Antibody substitutions at the surface of ApaG

The target is protein ApaG from Parvibaculum lavamentivorans: MYSAMTRSINILVEPTYLEDQSEPDQDYYVWAYHVTIENKGPETVRLRARYWKITDATGHVHEVRGPGVVGEQPLLRPGEKFEYTSGTPLGAPSGIMFGNYEMETAEGEKFEVDIPAFSLDSPHAKRMLH

The starting binder is an antibody Fv: VH: QVQLVQSGAEVKKPGASVKVSCKASGYTFTSYRIHWVRQAPGQGLEWMGYIDPYKGETKYAQNFQDRVTMTRDTSISTAYMELSRLRSDDTAVYYCARIPPEEGSQSLDYWGQGTTVTVSS VL: DIVMSQSPSSLSASVGDRVTITCKSSQSLLNSKAGLNTLAWYQQKPGKSPKLLIYWASLRASGVPDRFSGSGSGTDFTLTISSLQPEDFATYYCQQAYKPITFGQGTKLEIK

Predicted starting complex, target first:
């Protein structure tokens, strides 16, 4: 479980390696990640866009930008939360993901909320024992 | 806006090859796998495989493993599917489509318009 | 390969009807660790490319009307159209992505 808070918006992420959907012999590794977005602040906000940076263990970088999450731009009133699950394939047995969400207040102010950096770990990664 | 634009219709003879292009715009090309799906006249959808444009890695459906080659040119955001040793039952509409990595369902959210390939003597 | 079987092969219905289409997989699509089913539904109108309707078995894609819903888990899945509209005349396909993608054979929906 990974978490970050920006302007009283809490982001929780739980990654899960999907062994049955991965093909290690073909350098294809898939994770799901469950995201919880909770508005613990006094302002109503709407999620407008997402940004992800995904770096695999070989140093290759993928960046993703797009509107909303899972086809939605959720509105979060104080105390409300939104949960979704998505996933990412990698060409390596491990990597790191992080990013941000662009939020907008009722008054039209835009700001970024940090998504915590989290590991994409699999049983196929070589571990450093140190 | 996301767009996948495919090359035009082709007419081929048995034994020939065809190469279909799929030009992407409105998103970061190297961040999304491109899948190829075909549909014979009056038939359902048949998955052919994908290419990961970042590394050029491919996965082919077993039925196509020995006849299909998928490539890409990242400088022009274009994916290609080449099918060799064509038979009359390869007559179909060939689609490219993408999967968004962070939405992870392995669903195909945007599709090209399709390319009709006709194989006849 | 995971075989996807749709039922019925075709049906006719009237505007306003509730329509149910089923999809069965030859093995479970449930990833028990993540609690997810890798099952999608597509709509294809004649002469057009397919359009994604439902992913993760139950989530609507962007811009899909709320009369479309997906349900089910494991091997049994259902697409429901709660109040059929004239523009819903199409062929519907289910798709699994648990192991390399396969599609159901399609269900043709005709409007009376």
């Amino acid at each position: 479980m990974y978490s970050a808070m920006t302007r009283s918006i809490n982001i929780l992420v739980e990654p899960t390696y999907l062994e049955d959907q991965s093909e290690p012999d073909q350098d294809y590794y898939v994770w799901a990640y469950h995201v919880t977005i909770e508005n613990k602040g006094p302002e109503t906000v709407r999620l407008r866009a997402r940004y992800w940076k995904i770096t695999d263990a070989t140093g290759h970088v993928h960046e993703v930008r797009g509107p909303g999450v899972v086809g939605e731009q959720p509105l979060l009133r104080p105390g409300e939360k939104f949960e979704y699950t998505s996933g990412t394939p990698l060409g390596a047995p491990s990597g790191i993901m992080f990013g941000n969400y662009e939020m907008e207040t009722a008054e039209g102010e835009k700001f970024e909320v940090d998504i915590p950096a989290f590991s994409l770990d699999s049983p196929h990664a070589k571990r450093m024992l140190h | 806006q996301v767009q996948l634009v495919q090359s035009g219709a082709e007419v081929k003879k048995p034994g020939a090859s065809v190469k279909v292009s799929c030009k992407a715009s409105g998103y970061t090309f190297t961040s999304y796998r491109i899948h190829w799906v075909r549909q014979a006249p009056g038939q359902g959808l048949e998955w052919m495989g994908y290419i990961d444009p970042y590394k050029g890695e491919t996965k082919y459906a077993q039925n196509f493993q020995d006849r299909v080659t998928m490539t890409r040119d990242t400088s022009i955001s274009t994916a290609y599917m080449e099918l060799s040793r064509l038979r009359s039952d390869d007559t179909a509409v060939y689609y490219c489509a993408r999967i968004p990595p962070e939405e992870g369902s392995q669903s195909l959210d945007y599709w090209g318009q399709g390319t009709t390939v006709t194989v006849s003597s | 390969d995971i075989v996807m079987s749709q039922s019925p092969s075709s049906l006719s219905a009237s505007v306003g009807d509730r329509v149910t289409i089923t999809c069965k997989s030859s093995q479970s699509l449930l990833n028990s660790k993540a609690g997810l089913n890798t099952l999608a539904w597509y709509q294809q109108k004649p002469g057009k490319s397919p359009k994604l309707l439902i992913y993760w078995a139950s989530l609507r894609a962007s811009g899909v009307p709320d009369r479309f819903s997906g349900s089910g888990s494991g091997t049994d899945f259902t697409l429901t159209i709660s109040s059929l509209q004239p523009e819903d005349f199409a062929t519907y396909y289910c798709q699994q992505a648990y192991k390399p993608i396969t599609f159901g054979q399609g269900t043709k929906l005709e409007i009376k």

HC and LC mark the binder's heavy and light chains, each numbered sequentially; residues without either label belong to the target. The site lies mostly on beta strands. HC loops meet His62, Val64, Arg50 and the backbone around Gly87, while LC loops reach the stretch from Thr16 to Gln21. All structures and binding outcomes here are computed, not measured. Each mutant is compared with the template, the best design so far.

How does the HC Ser31Met/Gly104His mutant bind compared with the template? The serine only grazes His62 to Val64, while the glycine's backbone hydrogen-bonds to Ser86 and Gly87. The mutant is predicted to bind far more weakly, with no reliable placement on the target. Histidine may not fit where the backbones approach so closely, though methionine could share the blame.

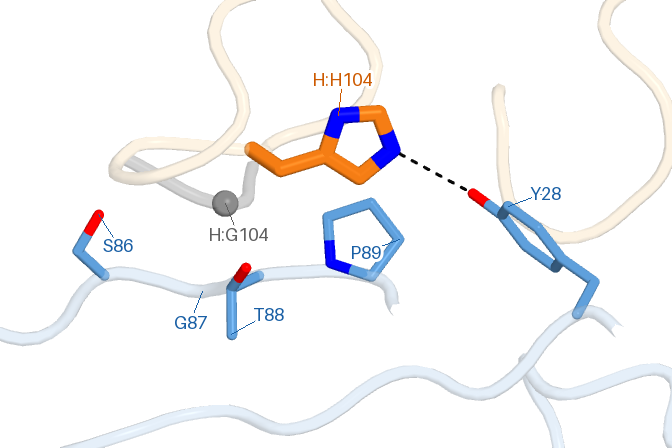
HC Gly104His near Ser86, Gly87 and Thr88, with the old side chain gray, the new one orange and target residues blue. These views use one predicted model apiece and draw its polar contacts as dashes; the description keeps to bonds found in a majority of the models.

Is HC Tyr54Ser/Glu102Met stronger, weaker or unchanged as a binder? The tyrosine lies against His60, Val61 and His62. The glutamate forms a salt bridge with Arg50, touches Trp52 and bonds through its backbone to Tyr33 and Ser86. The prediction is probably weaker. The binder shifts, serine finds no stable partner, and methionine settles among residues including Trp52, Ile54 and Val64. That nonpolar contact may not repay the lost ring and salt bridge.

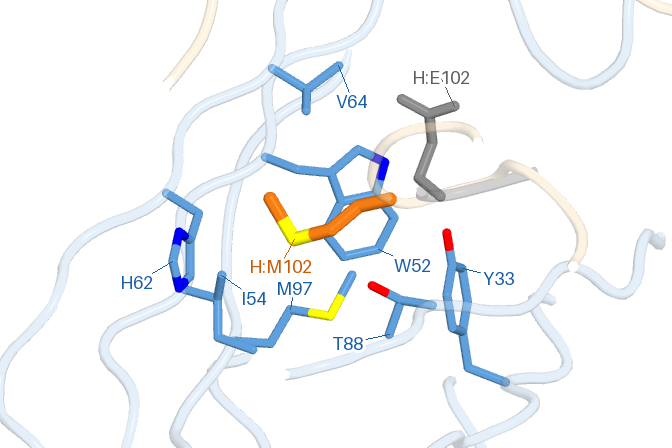
HC Glu102Met among Trp52, Ile54, Val64 and Met97.

Is LC Lys33Glu, which replaces a lysine resting on Thr16, an upgrade? No, it is a predicted downgrade. Glutamate touches Leu18 instead, the binder moves, and HC Glu102 loses its bond to Tyr33. A negative charge may be unwelcome near acidic Glu19 and Asp20.

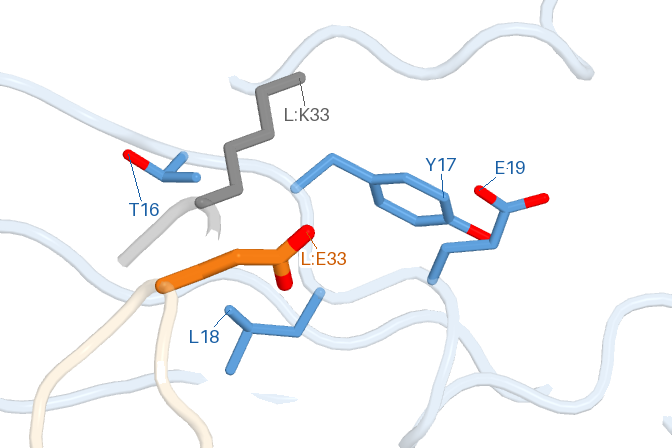
LC Lys33Glu beside Thr16, Leu18 and Glu19.

What does HC Ser31Asn do to affinity, given that the serine only skims His62 to Val64? It leaves predicted affinity about the same. In a shifted pose, asparagine hydrogen-bonds with His60, Val61 and His62, but HC Glu102 lets go of Tyr33 and Trp52. Gains and losses seem to cancel, and the serine stays.

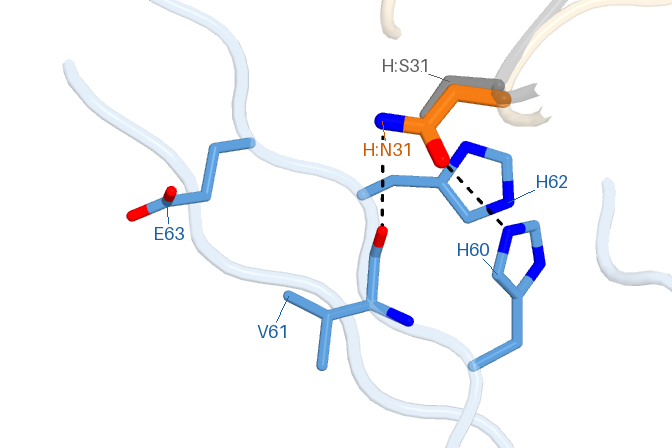
HC Ser31Asn beside His60, Val61 and His62, with the old binder laid onto the new pose.

How does LC Lys33Ala, which trims the side chain lying on Thr16, compare with the template? As modelled, it probably binds more weakly. Alanine hardly reaches Thr16, and HC Glu102 loses contacts, although others form at His60 and His62. Since glutamate also falls short here, lysine's reach or positive charge seems useful in itself.

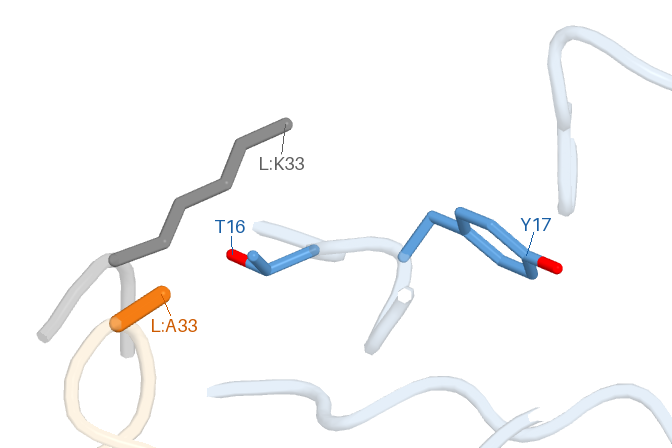
LC Lys33Ala beside Thr16 and Tyr17.

Does HC Tyr50Leu/Lys59Ile count as stronger, weaker or no change? The tyrosine brushes Tyr28, and the lysine forms a salt bridge with Glu23. Essentially no change is predicted, and the template stands. Leucine has no lasting contact, while isoleucine lies against Gln26 and Tyr28. The salt bridge appears replaceable, perhaps because the new packing compensates.

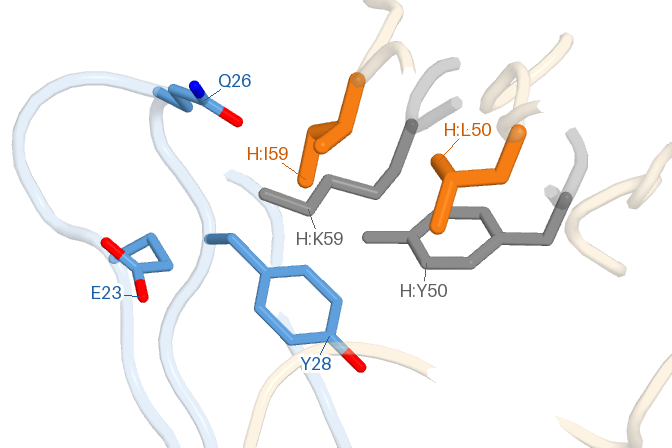
HC Tyr50Leu/Lys59Ile with Glu23, Gln26 and Tyr28.

Does HC Arg33Val/LC Tyr55Val improve on the template? The arginine just reaches Tyr28 and Pro89; the tyrosine, a framework residue, covers Val70 and hydrogen-bonds to its backbone. No, predicted binding falls steeply, and no dependable pose emerges. Valine lacks tyrosine's reach and hydroxyl, but either substitution might also disturb neighbouring binder loops.

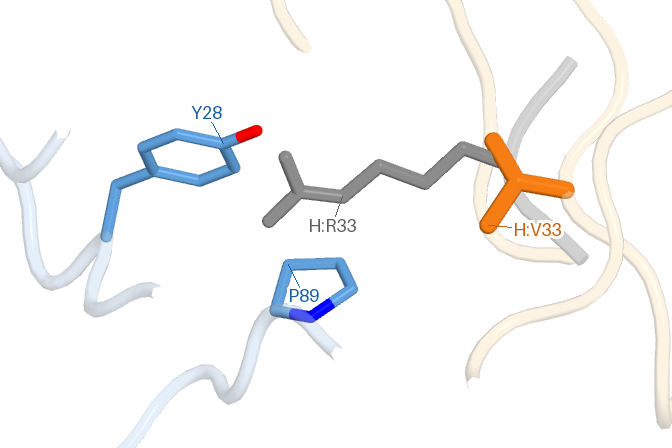
HC Arg33Val near Tyr28 and Pro89.

What happens to affinity with HC Arg33Leu/HC Pro101Tyr/LC Trp56His? The proline touches Val64, while the arginine grazes Tyr28 and Pro89 and the tryptophan skims Thr85 and Ser86. Predicted affinity rises greatly, and this mutant becomes the template. Tyrosine spreads across Ile54, His62, Val64 and Pro89 and hydrogen-bonds to the Pro89 backbone. The new leucine and histidine make no steady contact, so a ring covering this largely nonpolar patch is the likeliest explanation, though it is not tested alone here.

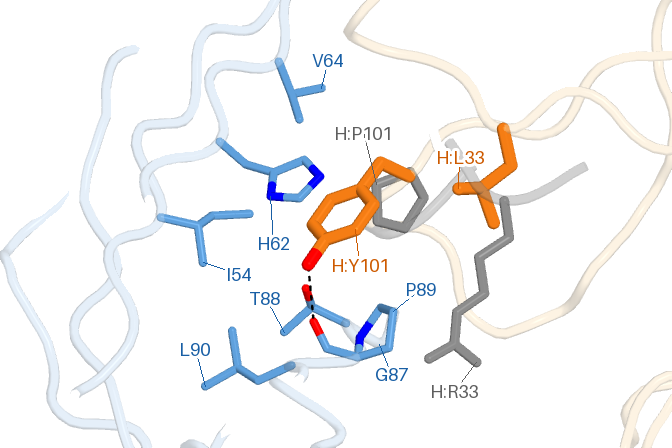
HC Arg33Leu/Pro101Tyr with Ile54, His62, Val64 and Pro89.

How does HC Tyr101Phe/LC His56Trp bind relative to this template? The tyrosine holds that patch and the Pro89 backbone, while the histidine has no regular partner. It is predicted to bind about equally and is not kept. Phenylalanine covers the same residues without the hydrogen bond, and tryptophan brushes Thr85. The ring seems to matter more than its hydroxyl, unless tryptophan masks a small loss.

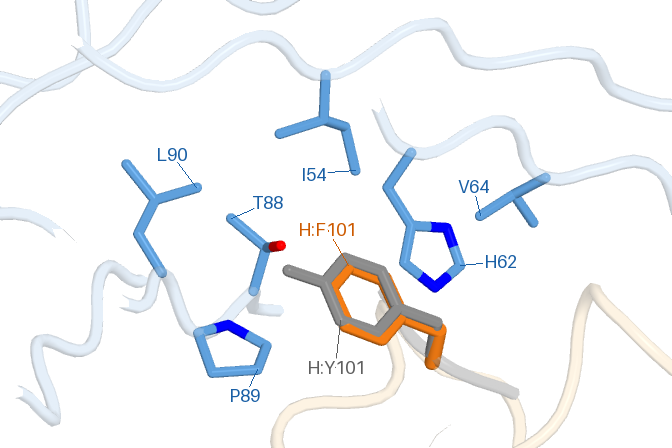
HC Tyr101Phe with Ile54, His62, Val64 and Pro89.

Where does HC Tyr101Phe/LC Asn31Asp fall: stronger, weaker or unchanged? The tyrosine occupies the Val64 patch, and the asparagine touches Leu18 and hydrogen-bonds to Gln21. The prediction is far weaker. Phenylalanine keeps the ring contacts, while aspartate keeps Leu18 but loses the Gln21 bond. Because the previous mutant tolerates phenylalanine, suspicion falls on aspartate, another negative charge beside an acidic stretch.

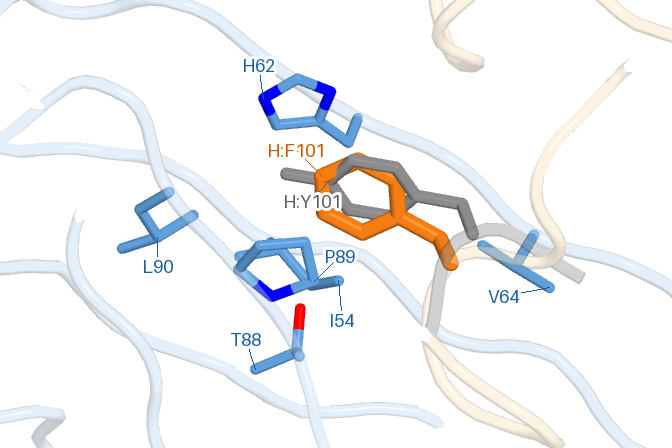
HC Tyr101Phe with Ile54, Val64, Thr88 and Pro89.

Is HC Lys55Ser/HC Glu102Val/LC His56Thr a step up? The lysine leans on His60 and His62, the glutamate pairs with Arg50 beside Trp52, and the histidine holds nothing steadily. No, it is a large predicted step down. Serine retains only His60, threonine finds no partner, and valine meets Trp52, Ile54, Val64 and Met97. As with methionine, nonpolar packing may not replace the Arg50 salt bridge, though neither substitution is tried alone.

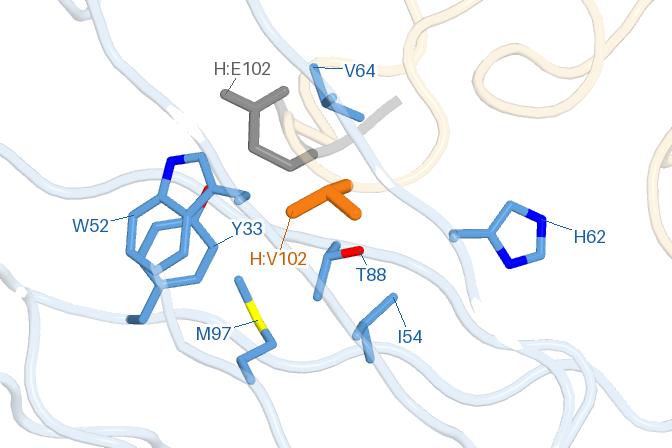
HC Glu102Val among Trp52, Ile54, Val64 and Met97.

What does HC Ser105Ile/LC Thr38Phe do to affinity, when neither original residue has a stable target contact? It raises predicted affinity greatly, and both substitutions enter the template. Isoleucine lies over Ser86 and Gly87, and phenylalanine rests against Gln21. Elsewhere, hydrogen bonds form to the backbones of Thr85 and Gly71. The larger side chains plausibly fill gaps at the interface, but their separate shares are unknown.

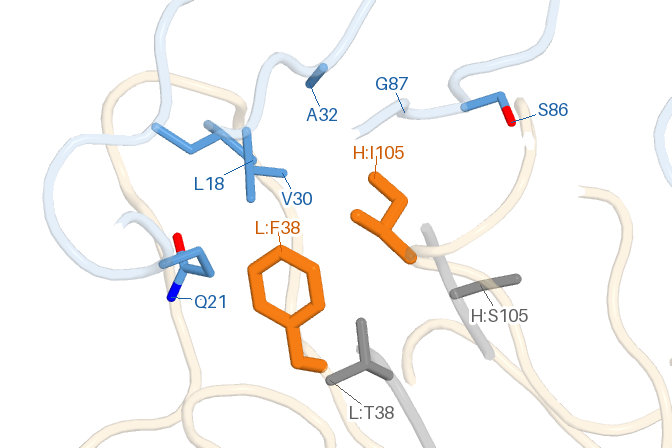
HC Ser105Ile/LC Thr38Phe with Gln21, Val30, Ser86 and Gly87.

How does LC Tyr98Ser compare, given that the tyrosine lies against Asp20 and Gln21 and hydrogen-bonds with both? It is predicted to bind more weakly. Serine bonds to Gln21 but gives up the packing and the Asp20 bond. This spot apparently suits a broad ring with a polar tip.

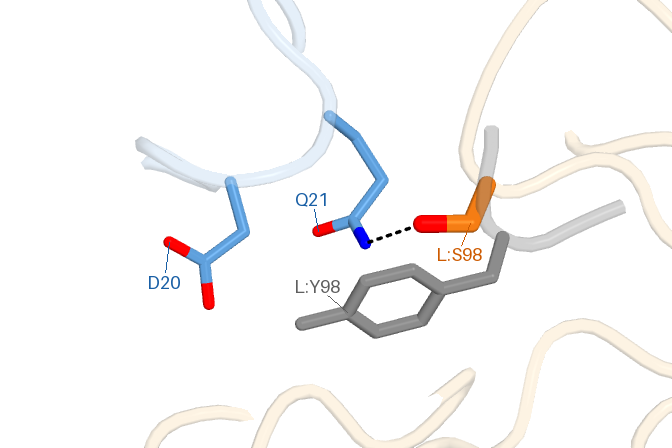
LC Tyr98Ser beside Asp20 and Gln21.

Is HC Tyr101Val stronger, weaker or no different? The tyrosine spans Ile54, His62, Val64 and Pro89. Modelled binding is weaker. Valine keeps only His62 from that patch, adding a backbone bond to Thr88. This single substitution suggests that nonpolar character is not enough without the ring's breadth.

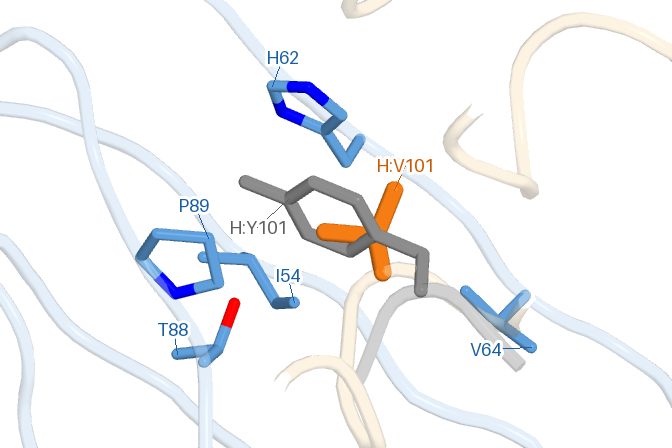
HC Tyr101Val with Ile54, His62, Val64 and Pro89.

Is HC Ser31Asn/Tyr101Phe/Glu103Gly an upgrade? The serine now contacts Val64 and the Arg65 backbone, the tyrosine fills its patch, and the glutamate bonds to the backbones of Val70 and Gly87. No, it is a predicted sideways move and is not kept. The pose shifts, asparagine engages His60 to His62, and phenylalanine keeps the patch and adds Leu90. Glycine loses Val70 but preserves the backbone bond to Gly87, so the glutamate side chain seems dispensable in this combination.

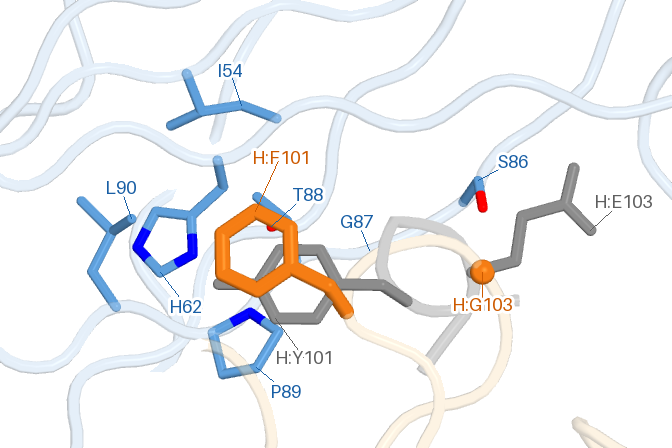
HC Tyr101Phe/Glu103Gly with Ile54, Gly87, Pro89 and Leu90.

What does LC Ser62His, replacing a serine bonded to the Gly71 backbone, do to affinity? Computed affinity stays about level, and the serine remains. Histidine touches and hydrogen-bonds to Glu72, apparently exchanging one polar contact for another of similar worth.

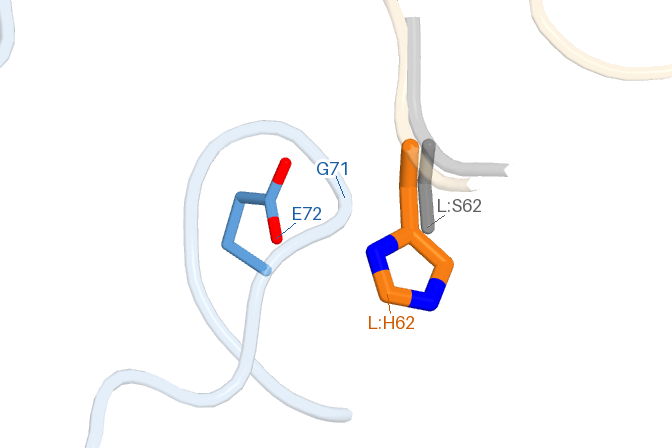
LC Ser62His beside Gly71 and Glu72.

How does LC His56Trp bind compared with the template, whose histidine scarcely reaches Thr85? It is predicted to bind slightly more tightly and is carried forward. The restored tryptophan hydrogen-bonds to the Thr85 backbone as HC Gln106 loses its own bond there, and HC Ile105 trades Ser86 for Val30. These exchanges may explain why the gain is small.

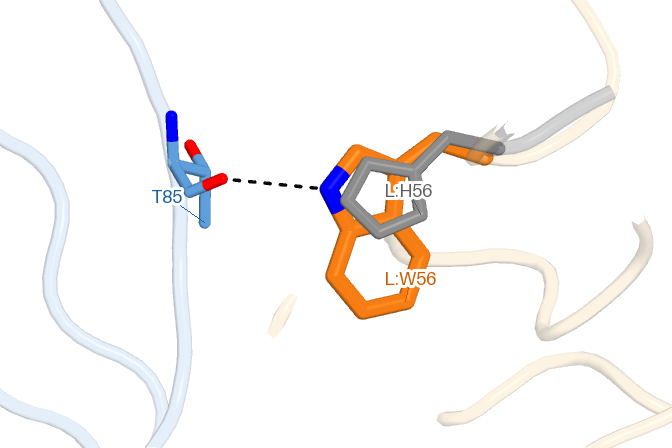
LC His56Trp beside Thr85.

That mutant is the best overall, with a confidently modelled interface and far better predicted binding than the start. It carries HC Arg33Leu/Pro101Tyr/Ser105Ile and LC Thr38Phe: VH: QVQLVQSGAEVKKPGASVKVSCKASGYTFTSYLIHWVRQAPGQGLEWMGYIDPYKGETKYAQNFQDRVTMTRDTSISTAYMELSRLRSDDTAVYYCARIPYEEGIQSLDYWGQGTTVTVSS VL: DIVMSQSPSSLSASVGDRVTITCKSSQSLLNSKAGLNFLAWYQQKPGKSPKLLIYWASLRASGVPDRFSGSGSGTDFTLTISSLQPEDFATYYCQQAYKPITFGQGTKLEIK

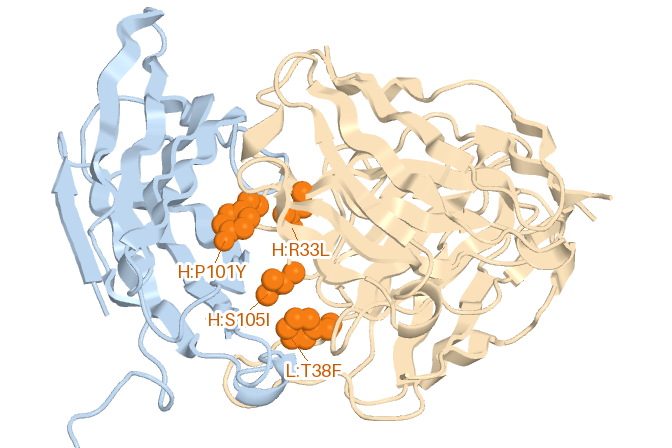
The whole final complex, with the target pale blue, the binder pale orange and side chains that differ from the start as orange spheres.

What, then, does ApaG want from a binder? The predictions favor an interface centred on the third HC loop. HC position 101 wants an aromatic ring, tyrosine or apparently phenylalanine, over Ile54, His62, Val64 and Pro89. Evidence from combined substitutions supports keeping HC Glu102 against Arg50 and HC Gly104 against the Gly87 backbone, and pairing bulky nonpolar HC Ile105 near Gly87 with LC Phe38 on Gln21.

Around that core, the predictions favor LC Tyr98 at Asp20, LC Lys33 at Thr16, neutral LC Asn31 at Gln21 and, slightly, LC Trp56 at Thr85. HC Tyr54 and LC Tyr55 look worth keeping, though neither is changed alone. New hydrogen bonds from HC position 31 or LC position 62 bring no clear predicted gain. The things to avoid are negative charge facing the Thr16 to Gln21 stretch, small side chains in place of the rings at HC 101 and LC 98 and, less certainly, bulk at HC 104 or a nonpolar residue at HC 102.